A glutamate projects from a helix of bacterial adenosylmethionine decarboxylase, beside a strand whose backbone is open to hydrogen bonding. This helix and strand form the core of the target site, and the binder is a nanobody of 115 residues. Every structure and binding outcome here is computed, and none has been measured.

Target sequence: MVAGVYRGRHLLIDCNEVPRSVCLDDQGVLDAMARAARRAGATVISQVRYRFGHESAPGFTAMVLLDESHCSAHSYADLGQIALDIFTCGKTSPQAILEHLREEIDLGSITTRQLERFSLEEGPAADGQNSETHREEQANP

Starting binder: QVQLQESGGGLVQPGGSLRLSCAASGSDSEFLFMGWYRQPPGKQREWVATIDSEGDAHYADSVKGRFAISRDNAKNTVYLQMNDLKPEDTAVYYCNALGEYQNSWGQGTQVTVSS

The predicted pose of the binder on its target:
């Protein structure tokens, strides 16, 4: 019996044309991420932010630790960009977190991809045993 | 390059129903998420419902159980069935389609729930 493999969903969001004031607002973005996660039904465990130092390009990293999940943001203030990640296992939809966050802060123009982590396909029938056709009969319900 | 056209808004009494639709035209891009947002008078735009390309739907708490989102992939169209409408549902409703390369918004359709 295979055990220990679990599905997660990783939503990757590229935010462009983000106002510089948002890209420099590490506390505000962190707080909005935490509120968005709570509104989506997640439990917030911890929050951390770091505004980049004087020798780095301006921006920040912000992360919210959730029960069985996490969110992060990496800001590129000179470019007006934020790289936003939302990873969830279980019931919380990463998309619901994104929707609540979009309501609170100006993420500019966004595009997104979703990756499934650790496919849960029951990989057993790898040898090409074609599923038989119904003998149907099978009426549909 | 992708254009979204909402329809179905209007004036309805409390307890009534409306069905909004939003058709995407232009390039044949597929969108990961299609959804509905609304902007009540004097308030910020808020999320209502979203549906992904496989039909998995999610709703804001304020509309759960009263609204149903659905999607017709053949027509590249998303629908919002709104039942048991209340005065607080009054808003301009906007369609959004979101994918890896595109993020498009419609022009909005007014929904007014008033006696």
């Amino acid at each position: 019996m295979v055990a220990g493999v679990y599905r997660g969903r990783h939503l990757l969001i590229d935010c462009n044309e983000v106002p510089r004031s948002v890209c420099l607002d590490d506390q505000g973005v962190l707080d909005a991420m935490a509120r968005a996660a709570r509104r989506a039904g997640a439990t917030v465990i911890s929050q951390v932010r770091y505004r980049f130092g004087h020798e780095s390009a301006p921006g920040f990293t912000a992360m919210v630790l959730l029960d069985e999940s996490h969110c992060s943001a990496h800001s590129y203030a000179d470019l007006g960009q934020i790289a936003l990640d939302i990873f969830t296992c279980g019931k919380t939809s990463p998309q619901a977190i994104l929707e609540h966050l979009r309501e609170e802060i100006d993420l500019g123009s966004i595009t997104t991809r979703q990756l499934e982590r650790f496919s849960l396909e029951e990989g057993p029938a790898a040898d090409g045993q074609n599923s038989e056709t119904h003998r149907e009969e099978q009426a549909n319900p | 390059q992708v254009q979204l056209q909402e329809s179905g808004g209007g004036l309805v009494q409390p307890g009534g129903s409306l069905r909004l639709s939003c058709a995407a035209s232009g390039s044949d891009s597929e969108f990961l998420f299609m959804g509905w947002y609304r902007q009540p008078p004097g308030k910020q735009r808020e999320w209502v419902a979203t549906i992904d390309s496989e039909g998995d739907a999610h709703y804001a708490d304020s509309v759960k159980g009263r609204f149903a989102i659905s999607r017709d992939n053949a027509k590249n169209t998303v629908y919002l069935q709104m039942n048991d409408l209340k005065p607080e549902d009054t808003a301009v409703y906007y369609c959004n389609a979101l994918g890896e390369y595109q993020n498009s918004w419609g022009q909005g359709t007014q929904v007014t729930v008033s006696s």

Numbering runs sequentially along each chain and follows no antibody scheme. At the start, that glutamate, target Glu99, accepts hydrogen bonds from binder Tyr37 and Thr50, while binder Trp47 lies along the helix. Binder Phe33 rests against target Leu11, Gln95 and Thr112, and the binder's CDR3 loop follows the strand from target Ile110 to Arg113. Each variant changes binder residues in the parent sequence, meaning the best design so far.

The first variant has isoleucine in place of Glu30, aspartate in place of Glu54 and aspartate in place of Asn103. Neither glutamate has a lasting target contact, while Asn103, in CDR3, touches target Ile110 and hydrogen-bonds to its backbone. Predicted affinity is lower than for the parent sequence. No reliable complex emerges. Aspartate lacks asparagine's side-chain hydrogen-bond donor, which may matter, but the three changes cannot be separated.

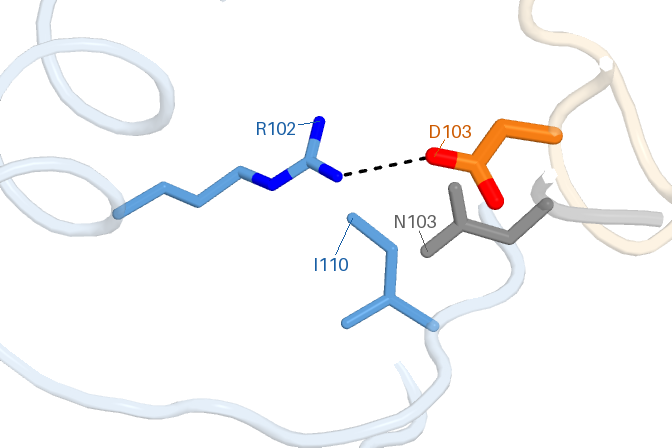
Aspartate in place of binder Asn103 is shown near target Arg102 and Ile110, with the old side chain gray, the new one orange and target residues blue. In every panel, a dashed line is a polar contact in that particular model; the text counts only contacts that most of the models share.

Next comes isoleucine in place of His58, a CDR2 residue that leans on target Ser93. Predicted affinity improves greatly, and this becomes the parent sequence. Ile58 sits against target Gln95 and Ala96 on the helix. A branched hydrocarbon probably suits the alanine methyl group and the nonpolar stem of the glutamine.

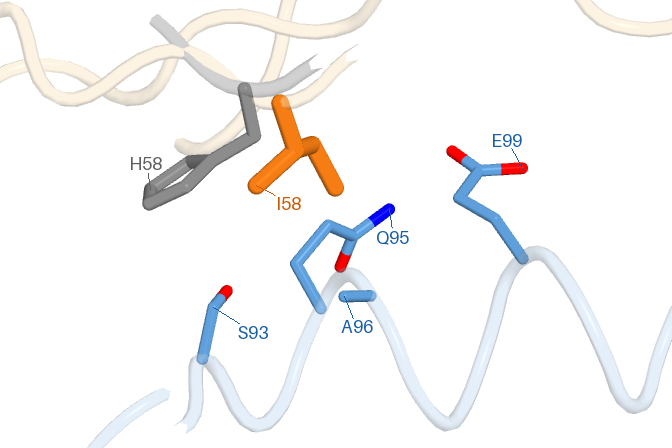
Isoleucine in place of binder His58 is shown with target Ser93, Gln95, Ala96 and Glu99.

Isoleucine in place of Asp28 in CDR1 and glutamate in place of Asp56 in CDR2 replace two residues with no persistent target contact. Together they make modelled binding stronger, and both are carried forward. Ile28 still has no partner, but Glu56 forms a salt bridge with target Arg9, and binder Tyr37 gains packing against target Glu99. Glutamate's extra methylene plausibly brings the charge within reach of the arginine, although neither change is tested alone.

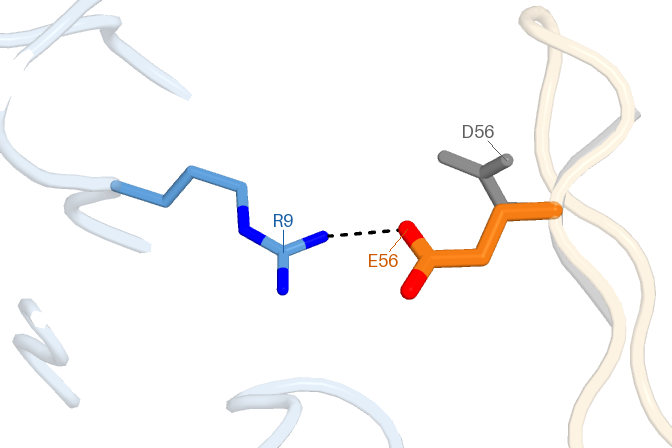
Glutamate in place of binder Asp56 is shown with target Arg9.

The following variant has lysine in place of Glu30, which does not engage the target, and isoleucine in place of Leu98, which lies over target Ile110, Thr111 and Thr112. It is predicted to perform like the parent sequence, so neither change is kept. Lys30 finds no partner, and Ile98 covers the same strand residues. This patch seems to accept either hydrophobic isomer.

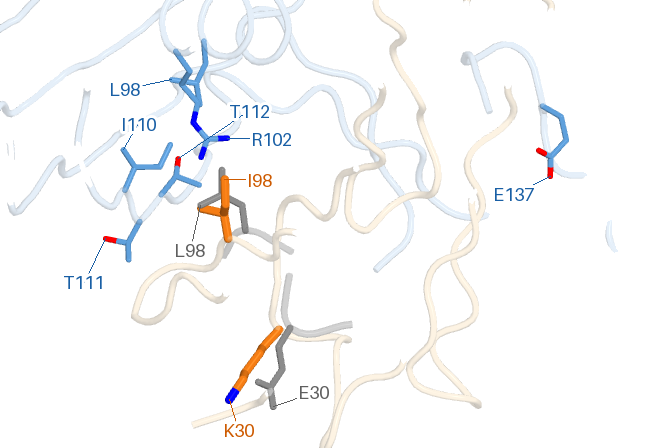
Isoleucine in place of binder Leu98 and lysine in place of binder Glu30 appear with target residues including Ile110, Thr111 and Thr112.

Now consider threonine in place of Leu32, lysine in place of Asn96 and alanine in place of Gly99. Leu32, in CDR1, rests on target Gln114. In CDR3, Asn96 grazes target Arg102, and Gly99 pairs backbone to backbone with target Thr112. Computed affinity is far lower, and the binder cannot be placed with confidence. A methyl group at position 99 could crowd the backbone pairing, and lysine could repel the arginine, but no single cause is established.

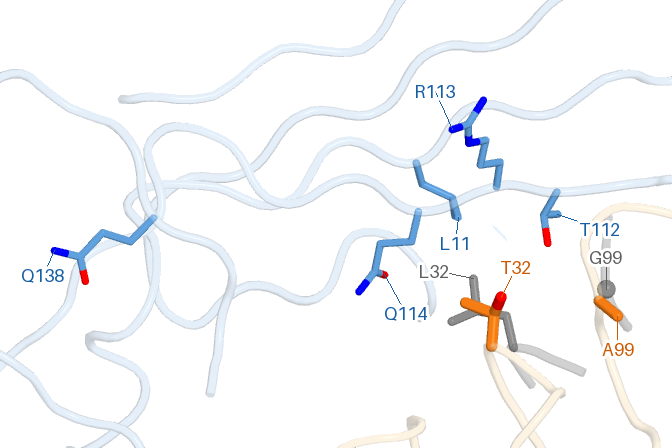
Threonine in place of binder Leu32 and alanine in place of binder Gly99 appear with target Leu11, Thr112, Arg113 and Gln114.

Another variant combines alanine in place of Thr50, aspartate in place of Asn96 and isoleucine in place of Asn103. Thr50 touches target Gln95 and hydrogen-bonds to target Glu99, Asn96 brushes target Arg102, and Asn103 bonds to the backbone of target Ile110. Predicted affinity declines sharply. The binder docks differently: Ala50 has no stable contact, Asp96 forms a salt bridge with target Arg9, and Ile103 lies among target Tyr6, Gly8, Arg9 and Gly90, pairing its backbone with that of the tyrosine. These new contacts apparently do not compensate for leaving the original arrangement.

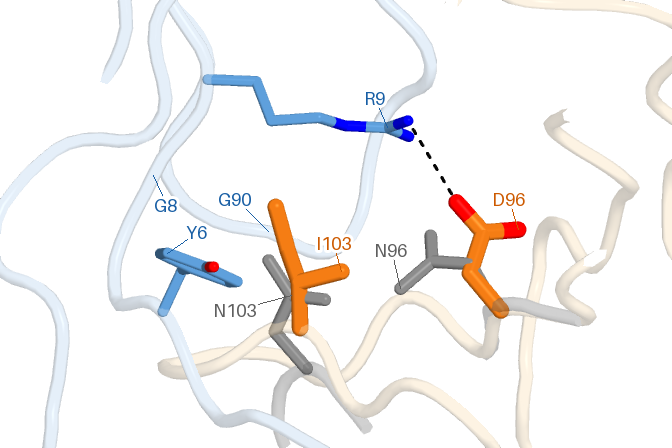
Isoleucine in place of binder Asn103 and aspartate in place of binder Asn96 appear with target Tyr6, Gly8, Arg9 and Gly90, with the old binder laid onto the new pose.

Serine in place of Asn96 alters only the residue that skims target Arg102. It makes predicted binding weaker. Ser96 has no regular target contact, and binder Asn103 loses its hydrogen bond to the backbone of target Ile110. Asn96 may therefore help hold CDR3 in shape, despite touching so little of the target itself.

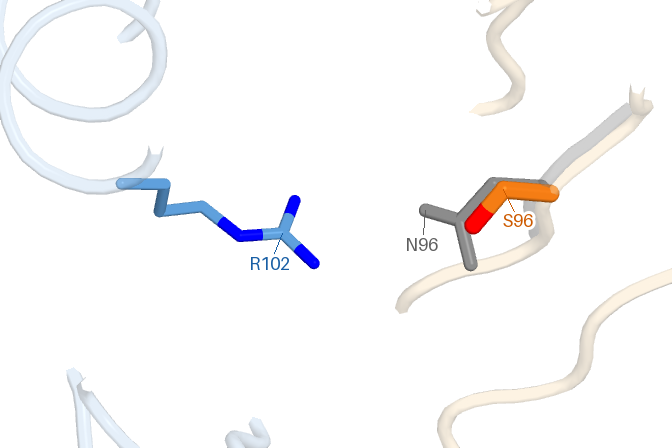
Serine in place of binder Asn96 is shown with target Arg102.

Glutamine in place of Gly99 adds a side chain where the binder's backbone meets that of target Thr112. The variant is predicted to underperform the parent sequence by a wide margin, and it yields no trustworthy pose. Together with the earlier alanine variant, this suggests that the pairing needs glycine's small size or its backbone flexibility.

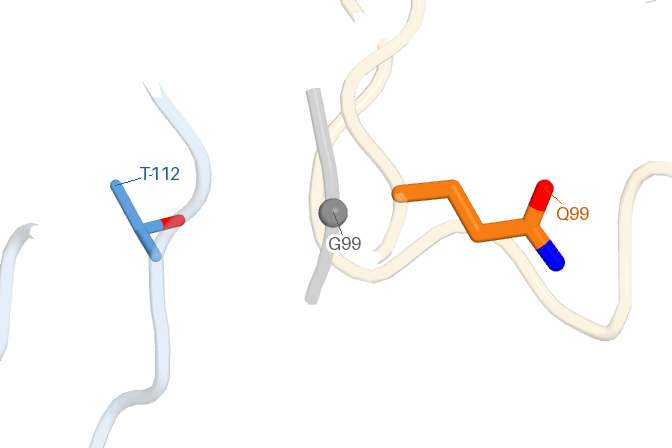
Glutamine in place of binder Gly99 is shown with target Thr112.

The next pair is arginine in place of Glu30, which has no target partner, and threonine in place of Ile58, which contacts target Gln95 and Ala96. Modelled affinity is much lower. Arg30 stays unengaged, while Thr58 trades the packing for a hydrogen bond to target Gln95. Binder Thr50 switches its hydrogen bond from target Glu99 to Gln95, and binder Glu54 approaches the like-charged target Glu116. Lost nonpolar contact is a likely cause, with repulsion perhaps adding to it.

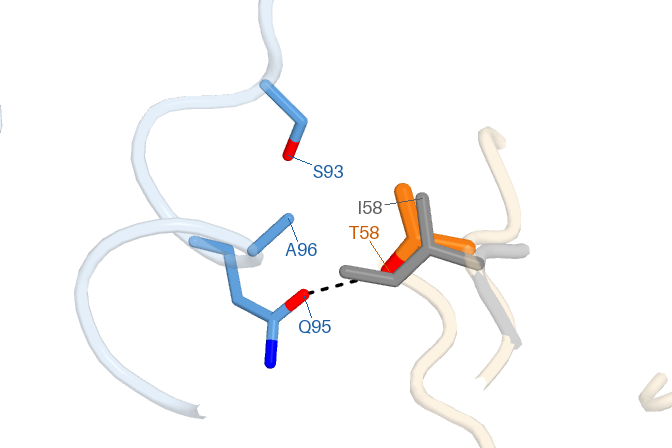
Threonine in place of binder Ile58 is shown with target Ser93, Gln95 and Ala96.

With aspartate in place of Leu32, the residue lying against target Gln114, predicted affinity declines. Asp32 hydrogen-bonds to target Thr112, but binder Phe33 loses its packing on that threonine, and binder Glu54 again nears target Glu116. The new bond seems to be worth less than the packing it displaces.

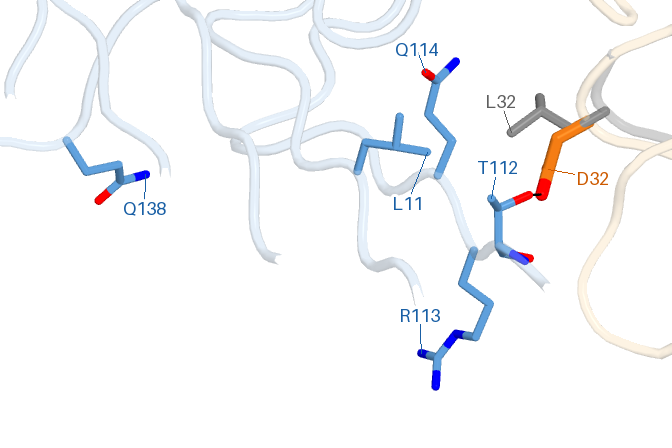
Aspartate in place of binder Leu32 is shown with target Leu11, Thr112, Arg113 and Gln114.

Then come asparagine in place of Glu54, serine in place of Ile58 and tryptophan in place of Glu100. Glu54 has no settled contact, and Ile58 rests on the target helix. Glu100, in CDR3, makes backbone hydrogen bonds with target Thr111 and Thr112, and both packs against and forms a salt bridge with target Arg113. The combination makes computed binding far weaker, with no dependable structure to inspect. Serine probably gives up helix packing, and tryptophan cannot form the salt bridge, so either could be responsible.

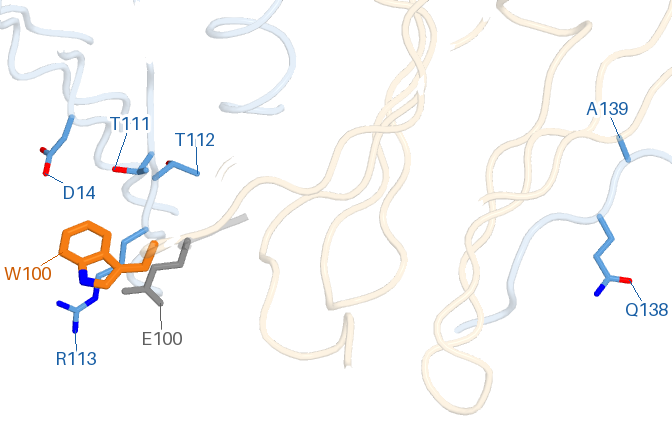
Tryptophan in place of binder Glu100 is shown with target Asp14, Thr111, Thr112 and Arg113.

Methionine in place of Ile58 puts a longer, unbranched side chain at the contact with target Gln95 and Ala96. This binder is expected to underperform the parent sequence. Met58 touches both residues and also target Ser93, the pose shifts, and binder Thr50 gains a hydrogen bond to target Gln95. Shape appears to matter here as well as hydrophobicity.

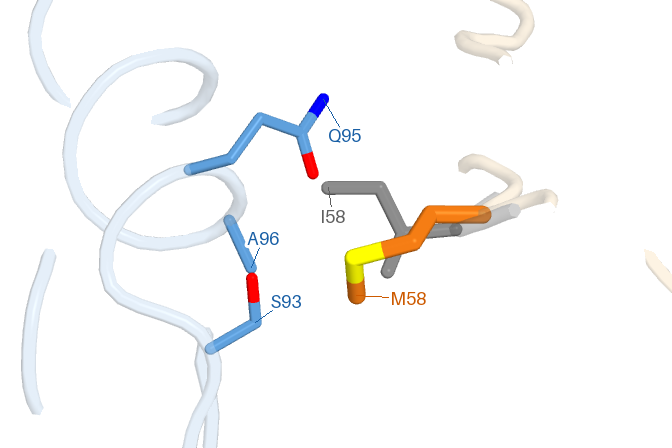
Methionine in place of binder Ile58 is shown with target Ser93, Gln95 and Ala96.

Threonine in place of Ile58 now appears alone, at that same helix contact. Predicted affinity is far lower. Thr58 again hydrogen-bonds to target Gln95, and binder Thr50 again leaves target Glu99 for Gln95. Binder Trp47 also loses its packing on target His100 and a backbone hydrogen bond with target Glu103. This change is thus damaging by itself. Threonine branches as isoleucine does, so its smaller size and polar hydroxyl are the likely reasons.

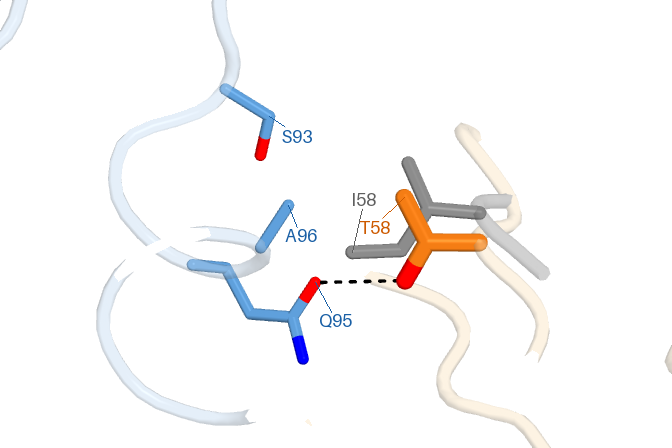
The single change, threonine in place of binder Ile58, is shown with target Ser93, Gln95 and Ala96.

Tyrosine in place of Leu32 and tryptophan in place of Asn103 bring aromatic rings to the contacts with target Gln114 and the backbone of target Ile110, respectively. Modelled affinity drops steeply, and no convincing complex forms. The rings may be too bulky beside the strand, but there are no contacts to confirm this or to single out either one.

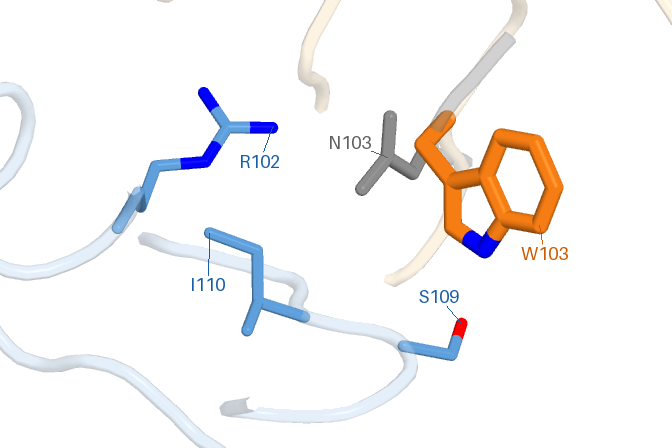
Tryptophan in place of binder Asn103 appears with target Arg102, Ser109 and Ile110, with the variant laid onto the earlier design's pose.

A further variant has arginine in place of Glu30, valine in place of Ile51 and glutamate in place of Asn103. Glu30 lacks a target partner, Ile51 in CDR2 just reaches target Gln95, and Asn103 bonds to the backbone of target Ile110. These changes make predicted binding stronger, and all three are kept. Neither Arg30 nor Val51 holds a target contact. Binder Glu103 forms a salt bridge with target Arg102, which loses its hydrogen bond to binder Tyr37. The salt bridge is the most plausible gain, though it is not isolated. The aspartate tried here earlier may have been too short, but it too came with other changes.

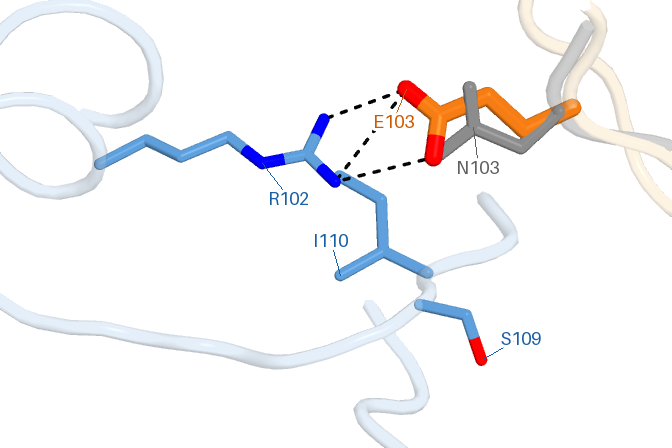
Glutamate in place of binder Asn103 is shown with target Arg102, Ser109 and Ile110.

This variant is the best overall, with a confidently modelled interface and far stronger predicted binding than the start. Its new residues are Ile28, Arg30, Val51, Glu56, Ile58 and Glu103.

Final binder: QVQLQESGGGLVQPGGSLRLSCAASGSISRFLFMGWYRQPPGKQREWVATVDSEGEAIYADSVKGRFAISRDNAKNTVYLQMNDLKPEDTAVYYCNALGEYQESWGQGTQVTVSS

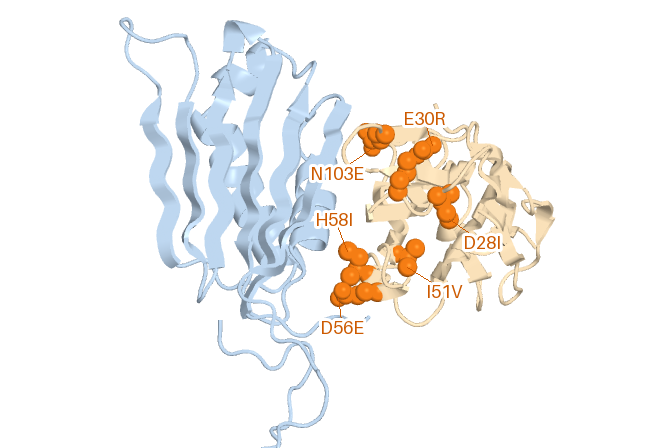
The whole final complex is shown with the target pale blue, the binder pale orange and side chains that differ from the start as orange spheres.

The predictions favor a binder that holds helix and strand together. Against the helix, they prefer isoleucine at binder position 58, over target Gln95 and Ala96, with binder Tyr37, Trp47 and Thr50 around target Glu99. Along the strand, they favor leucine at binder position 32, leucine or isoleucine at 98 and glycine at 99, with Phe33 packing nearby and Glu100 continuing the backbone pairing. Binder Phe33, Tyr37 and Trp47 are never varied, so their importance is inferred from contacts alone.

Glutamates at binder positions 56 and 103 appear to suit target Arg9 and Arg102, though each arrives with other changes, and asparagine is preferred at 96. The predictions argue against a small polar or long flexible residue at 58, a side chain at 99, aspartate at 32 and, less certainly, large aromatic rings at 32, 100 or 103. They also disfavor trading close packing for a new hydrogen bond.